# Refining a minibinder against lp_2083

The binder covers a stretch of β-strands on lp_2083, a UPF0145 protein from Lactobacillales. This surface mixes aromatic, aliphatic and acidic side chains, with a helix alongside. An 81-residue minibinder meets it with strands and loops of its own.

Target sequence: MTQLLVTTTENIPGHPYEVIGEVFGLTTQSKNLVRNIGAGLKGLVGGEIKDYTKMLEESRDVAVNRLRDNASAMGADAVVMMRFDTGSISQDMQSVAAYGTAVRFITEDLTTDNA

Starting binder: SPRLVRFLVVLADGRRLLVVVLIRDSGVSYAIFPLDDEDRPEVSGRLPARPDDSLDEIAERVREALAARGIRDVEISQVSN

The predicted pose of the binder on its target:
Amino acid sequence: MTQLLVTTTENIPGHPYEVIGEVFGLTTQSKNLVRNIGAGLKGLVGGEIKDYTKMLEESRDVAVNRLRDNASAMGADAVVMMRFDTGSISQDMQSVAAYGTAVRFITEDLTTDNA
Amino acid sequence: SPRLVRFLVVLADGRRLLVVVLIRDSGVSYAIFPLDDEDRPEVSGRLPARPDDSLDEIAERVREALAARGIRDVEISQVSN
Repeated sequence: MTQLLVTTTENIPGHPYEVIGEVFGLTTQSKNLVRNIGAGLKGLVGGEIKDYTKMLEESRDVAVNRLRDNASAMGADAVVMMRFDTGSISQDMQSVAAYGTAVRFITEDLTTDNA
Repeated sequence: SPRLVRFLVVLADGRRLLVVVLIRDSGVSYAIFPLDDEDRPEVSGRLPARPDDSLDEIAERVREALAARGIRDVEISQVSN
């Protein structure tokens, strides 16, 4: 189905917009899982890389979906200039943040009878 | 370019919040993410801070924003990347 558009670009061709505000989506993950993947797969370099990549992809997907839900709750039509940021929360946890600008499309008023 | 800073907030009852602060030339925004509550709605707002404020000054603005939302008696620490 139809998902709220999330793009890394500033413009959406054919859709002028007004800014509603900043929107975020966050997920958290254990640093111990990351270290254990590296330690447990030391002899399987390809497997280690693939498992780590999959973990990052799942975290990013969750963060974007949460950002999308939050933008929808704000009444947004899209999110522009979306970026990811990964950072520590503690020695044992890290976060993946998706953030961007929630926008509402400006519909040109084509009705002449508003007067 | 935008800069994102994280603060770990520990409430008196031991629950934790992550406050994410987005610093841009146009202003400073924040969002509050409960870490220990599965259905807590995320809240966000503007922080009365300037983009060139120090991280200590931004942490104080975060404390004030939490207090305005009824969240007091917290321990705030900046978390590093």

All structures and binding outcomes here are computational predictions, and none has been measured. Each design is made from, and compared with, the best one so far, called the incumbent. Substitutions always refer to the binder.

## The strands and loop facing target Phe24 and Ile89

Leu35Tyr replaces a loop leucine that grazes target Thr28 and Ile89. In this variant, predicted recognition of the target is about equal to that of the incumbent, the starting design, which stays. The tyrosine rests against target Ile89, so a ring appears to fit without adding much.

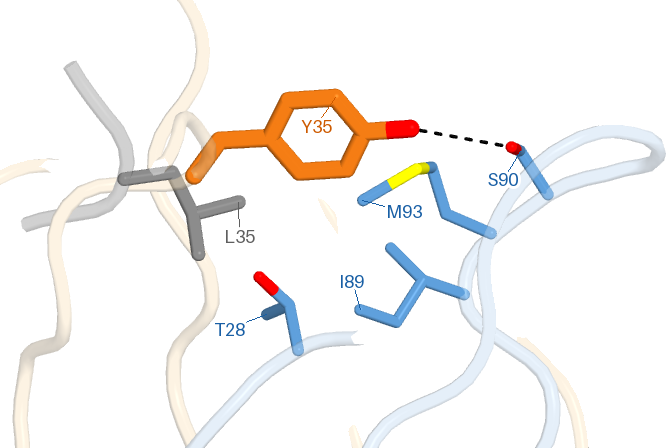
Leu35Tyr, with the old side chain in gray, the new one in orange, and target Thr28, Ile89, Ser90 and Met93 in blue. Here and below, any dashes link polar atoms that lie close in one sampled model; the description keeps to bonds found in a majority of the models.

Leu4Phe enlarges a first-strand residue that lies against target Asp85 and Tyr99. The variant's engagement with the target is predicted to fade. No reliable bound arrangement emerges, perhaps because the rigid ring fits poorly in the leucine's space.

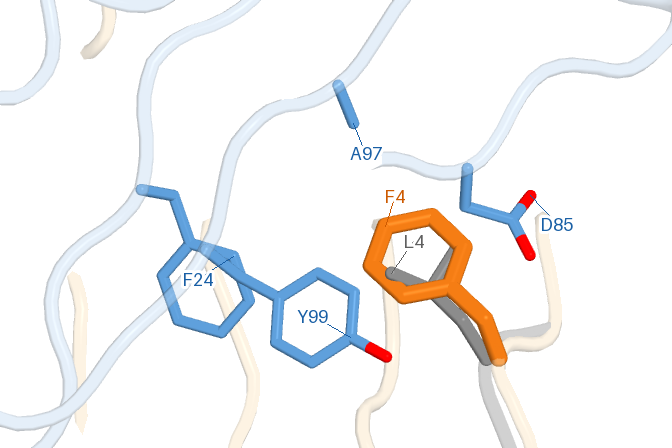
Leu4Phe beside target Phe24, Asp85, Ala97 and Tyr99.

Leu22Ile reshapes a second-strand side chain that contacts target Glu22, Phe24 and Tyr99. Computationally, this binder binds far less favorably than the incumbent, and it cannot be placed with confidence. The two residues are isomers, which suggests that the position of the branch matters here.

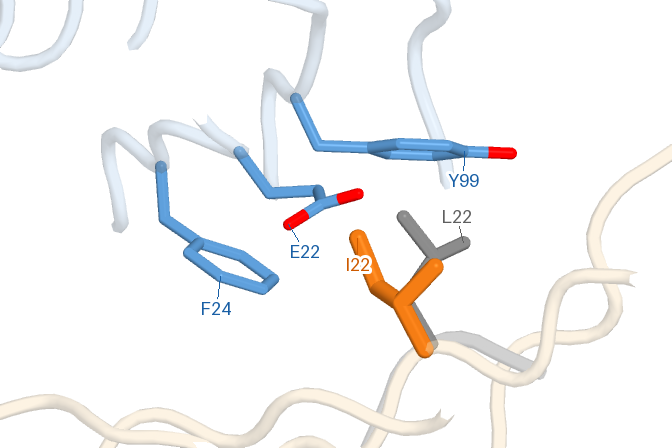
Leu22Ile with target Glu22, Phe24 and Tyr99.

Ala31Gln lengthens a third-strand residue whose methyl group sits against target Phe24. Predicted recognition is far poorer than in the incumbent. The modelled complex is uncertain, but a long polar side chain plausibly crowds the aromatic ring.

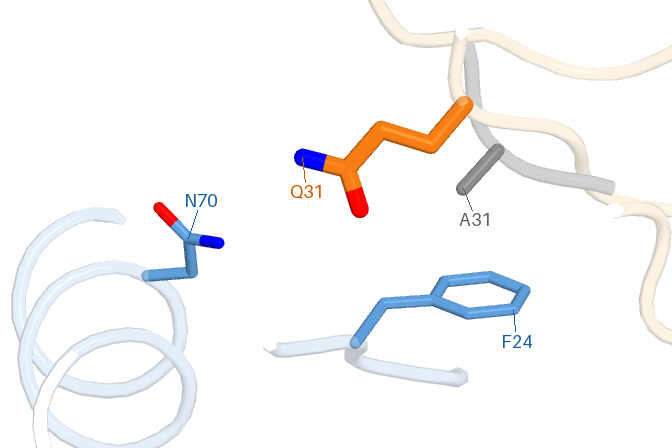
Ala31Gln near target Phe24 and Asn70.

Tyr30Ala trims the neighboring residue, which only brushes target Phe24. Engagement is expected to remain steady, and the incumbent stays. Alanine keeps the same marginal contact, so the tyrosine ring seems to contribute little to the interface.

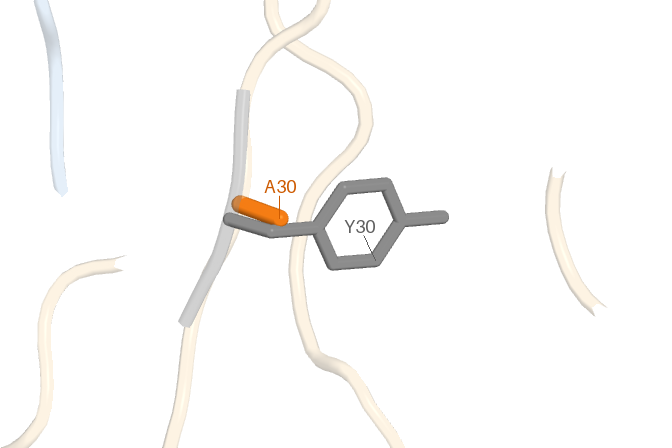
Tyr30Ala, with no target residue near enough to be drawn.

Leu35Gln puts an amide in place of the loop leucine that skims target Thr28 and Ile89. Computed binding compares unfavorably with the incumbent's. Glutamine finds no lasting contact, although binder Glu38 gains hydrogen bonds to target Thr28. Since tyrosine is tolerated, this position may need a sizeable nonpolar surface.

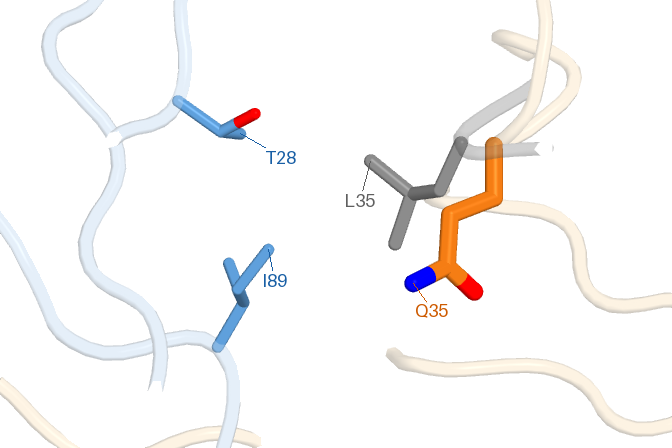
Leu35Gln beside target Thr28 and Ile89.

## The ends of the binder's second strand

Arg24Val replaces an arginine that lies against target Glu22, forms a salt bridge with it and hydrogen-bonds to target Thr101. In this variant, modelled recognition is poorer than in the incumbent. Valine makes no steady contact, probably because it has neither the reach nor the charge for these partners.

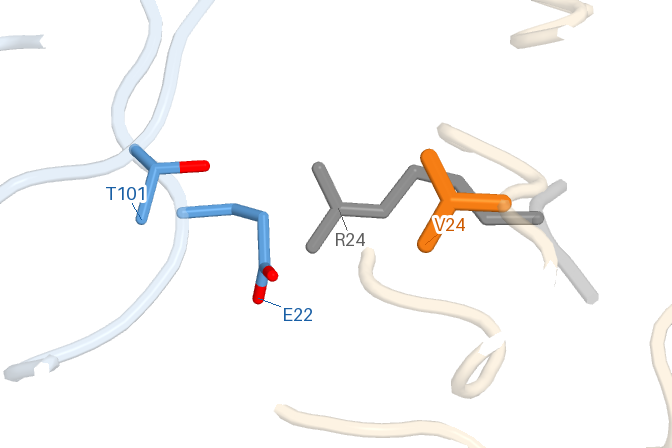
Arg24Val with target Glu22 and Thr101.

Leu18Met changes a residue that touches both Leu26 and Ile89 of the target. Engagement is predicted to weaken. Methionine keeps only the Ile89 contact, suggesting that branched leucine spans the two hydrophobic partners better than a flexible, unbranched chain.

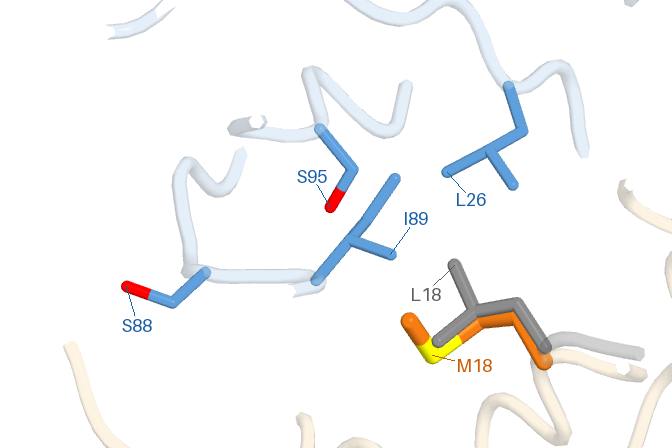
Leu18Met among target Leu26, Ser88, Ile89 and Ser95.

## The binder's loops and adjoining strands

Tyr30Phe/Glu38Thr removes the hydroxyl from a ring that grazes target Phe24 and shortens a loop glutamate that has no stable partner. Computationally, this binder binds more favorably than the incumbent and takes its place, so both substitutions carry forward.

Phe30 still only grazes the target, while Thr38 nestles against target Leu26 and hydrogen-bonds to its backbone and to target Arg66. Binder Leu4, Val20 and Leu35 gain packing contacts, while binder Arg6 leaves target Gly87 and binder Glu42 loses its bond to target Asn70. The threonine's contacts offer a plausible explanation, but neither substitution is tested alone.

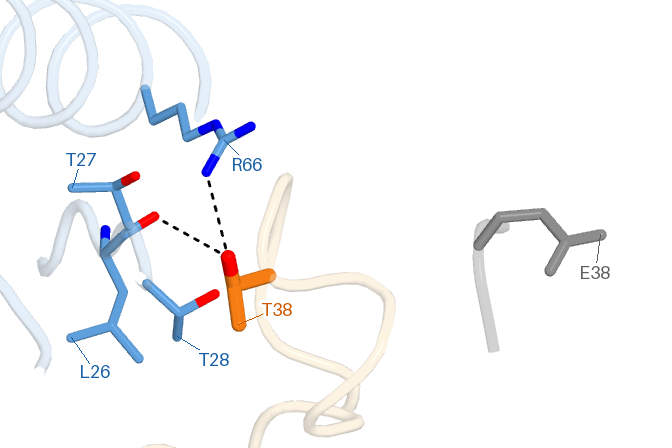
Glu38Thr with target Leu26, Thr27, Thr28 and Arg66, the old binder superimposed on the new pose.

Ser80Arg adds a charge at a loop position in glancing contact with target Ser88. Predicted recognition roughly matches that of the incumbent, which is retained. Arginine touches that serine just as lightly, and its charge apparently finds no partner.

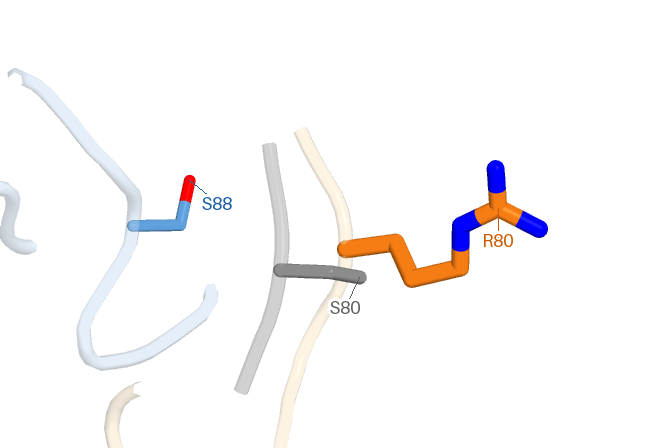
Ser80Arg next to target Ser88.

Leu8Lys/Ala31Ser alters a first-strand leucine that just reaches target Ile89 and the alanine resting on target Phe24. Engagement is expected to fall sharply, and no dependable pose is found. Placing polar groups against hydrophobic surface may be costly, but either substitution, or both, could be responsible.

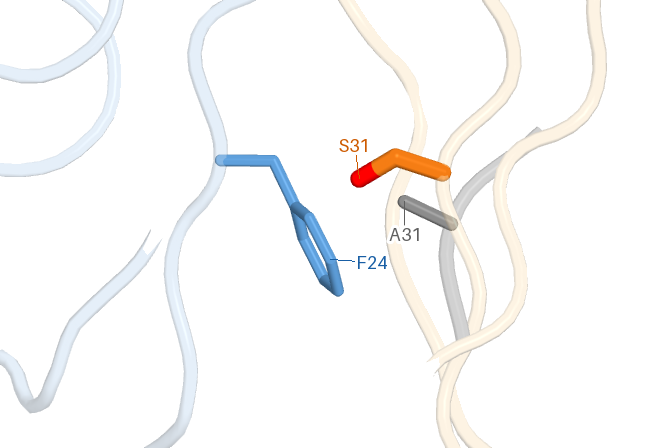
Ala31Ser beside target Phe24.

Asp39Asn neutralizes a loop aspartate that forms a salt bridge with Arg66 on the target's helix. Computed binding compares favorably with the incumbent's, and this design becomes the new incumbent. Asparagine hydrogen-bonds to the same arginine. The contacts alone do not explain the gain, though a neutral amide may cost less to pull out of water than a carboxylate.

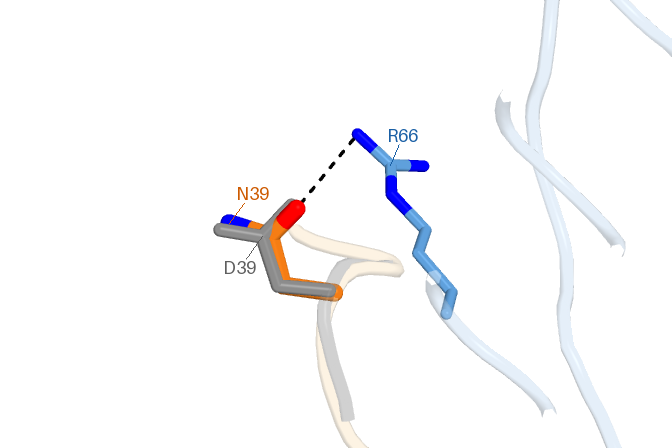
Asp39Asn with target Arg66.

Val10Thr introduces a hydroxyl at a first-strand position with no persistent target contact. Modelled recognition is about equal to the incumbent's, and valine stays. Threonine is similar in shape and also lacks a partner, which probably explains the indifference.

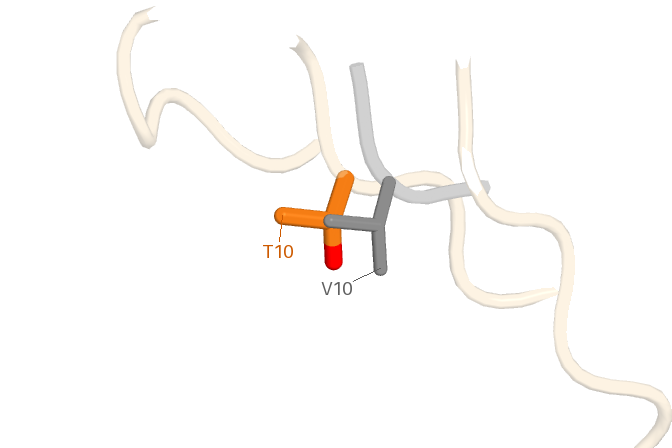
Val10Thr, with no target residue within drawing distance.

Val79Thr makes the same exchange in a loop that leans on target Ile89. Engagement is predicted to hold steady, so the substitution is not kept. Threonine touches target Ser88 and Ile89 and hydrogen-bonds to the Ser88 backbone. That bond may merely repay the hydroxyl's lost bonds to water.

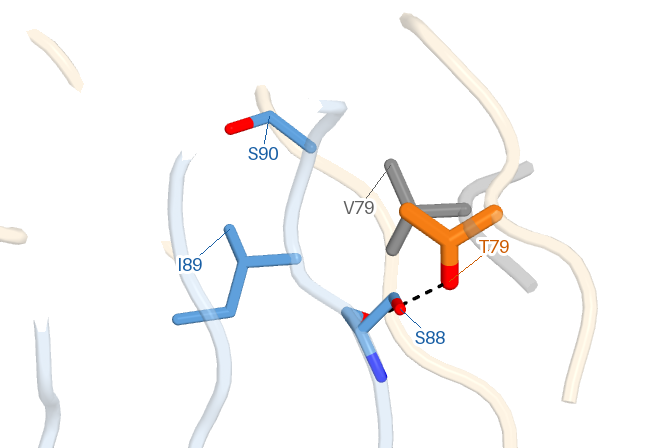
Val79Thr alongside target Ser88, Ile89 and Ser90.

## Around target Phe24 and Leu26

Val20Leu extends a second-strand residue that, in the incumbent, contacts target Phe24 and Leu26. Computationally, the binder carrying it binds more favorably and becomes the incumbent. Leucine keeps only the Phe24 contact. Binder Arg6 regains target Gly87, while binder Leu35 leaves target Met93 and binder Thr38 loses its backbone hydrogen bond to target Leu26. These shifts do not clearly account for the gain, but the larger side chain may fill the space beside the ring better.

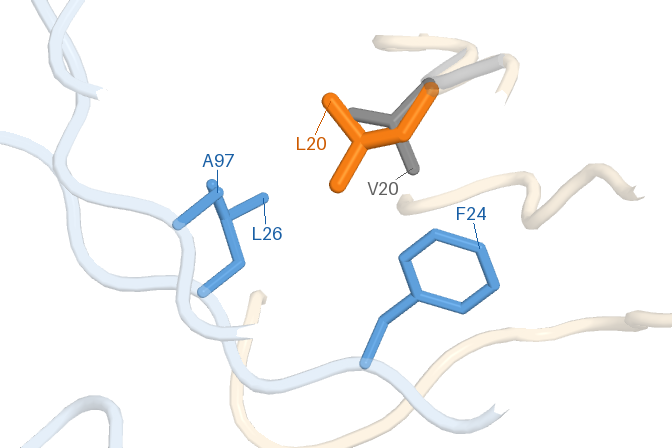
Val20Leu with target Phe24, Leu26 and Ala97.

Phe33Gln replaces a third-strand ring that also lies against target Phe24 and Leu26. Predicted recognition is far poorer than in the incumbent. Glutamine retains only Leu26, and binder Leu18 and Thr38 both lose their packing against that residue. New polar contacts elsewhere do not compensate, suggesting that the ring holds a hydrophobic cluster together.

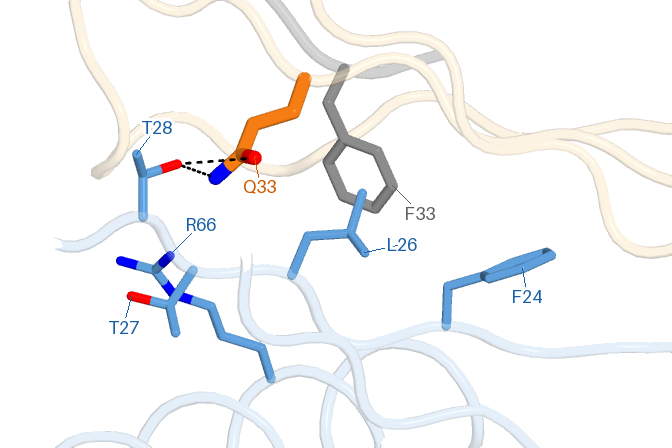
Phe33Gln among target Phe24, Leu26, Thr27, Thr28 and Arg66.

Ala31Lys puts a long, charged side chain where alanine meets target Phe24. Engagement is predicted to drop steeply. Lysine still touches the ring, but binder Arg6, Leu35 and Thr38 each lose a contact. Together with the glutamine result, this points to a site suited to a small nonpolar residue, and the serine-containing pair is consistent with that reading.

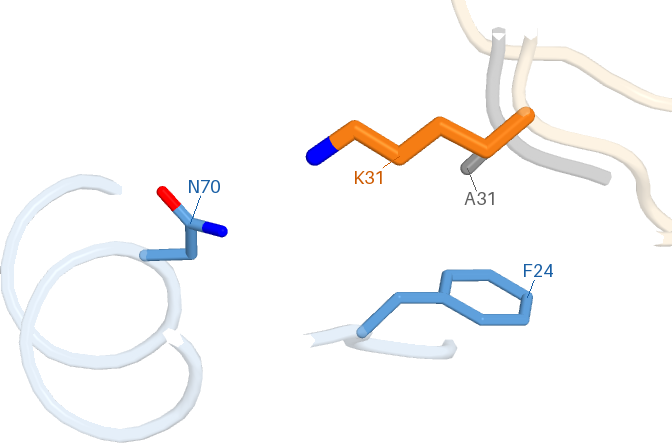
Ala31Lys near target Phe24 and Asn70.

## Beside target Gly87

Asn81Tyr enlarges a loop residue that lightly touches target Thr86, Gly87 and Ser88. Computed binding is comparable to the incumbent's, and asparagine stays. The ring settles against target Gly87, perhaps too peripheral a contact to matter.

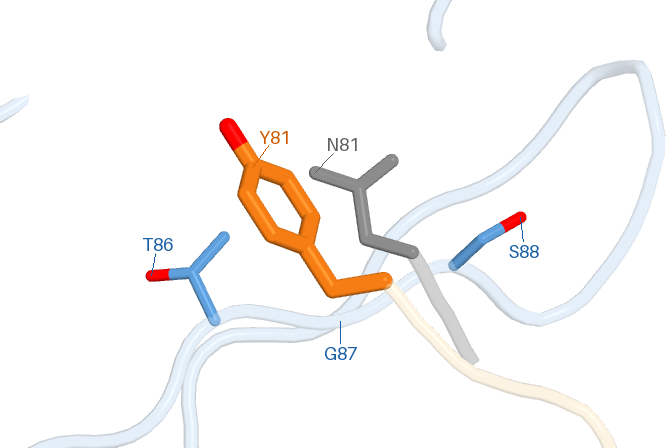
Asn81Tyr with target Thr86, Gly87 and Ser88.

## The whole interface

The best design overall carries Val20Leu/Tyr30Phe/Glu38Thr/Asp39Asn. It is predicted to bind far better than the starting design, and its interface is modelled with confidence.

Final binder: SPRLVRFLVVLADGRRLLVLVLIRDSGVSFAIFPLDDTNRPEVSGRLPARPDDSLDEIAERVREALAARGIRDVEISQVSN

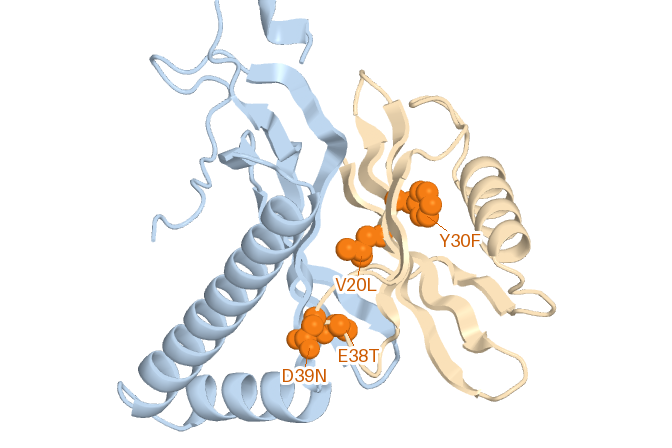
The final complex, with the target in pale blue, the binder in pale orange and the side chains that differ from the start as orange spheres.

The predictions favor a closely fitted hydrophobic surface over target Phe24, Leu26, Ile89 and Tyr99. On the binder, that means leucines at positions 4, 18, 20 and 22, a small alanine at 31, phenylalanine at 33, and leucine or tyrosine at 35.

Around this core, they favor binder Arg24 paired with target Glu22. Binder Arg6 similarly pairs with target Asp85, though it is never varied. Near target Arg66, the preferred loop carries neutral hydrogen-bonding residues: Asn39, supported on its own, and Thr38, supported only together with Phe30. The single substitutions tried at binder positions 10, 30, 79, 80 and 81 make little difference.

The predictions argue against long or polar side chains at binder position 31, glutamine at 33 or 35, and removing the arginine at 24. Even the hydrophobic exchanges tried at 4, 18 and 22 weaken predicted binding, so this surface appears to select for side-chain shape as well as hydrophobicity.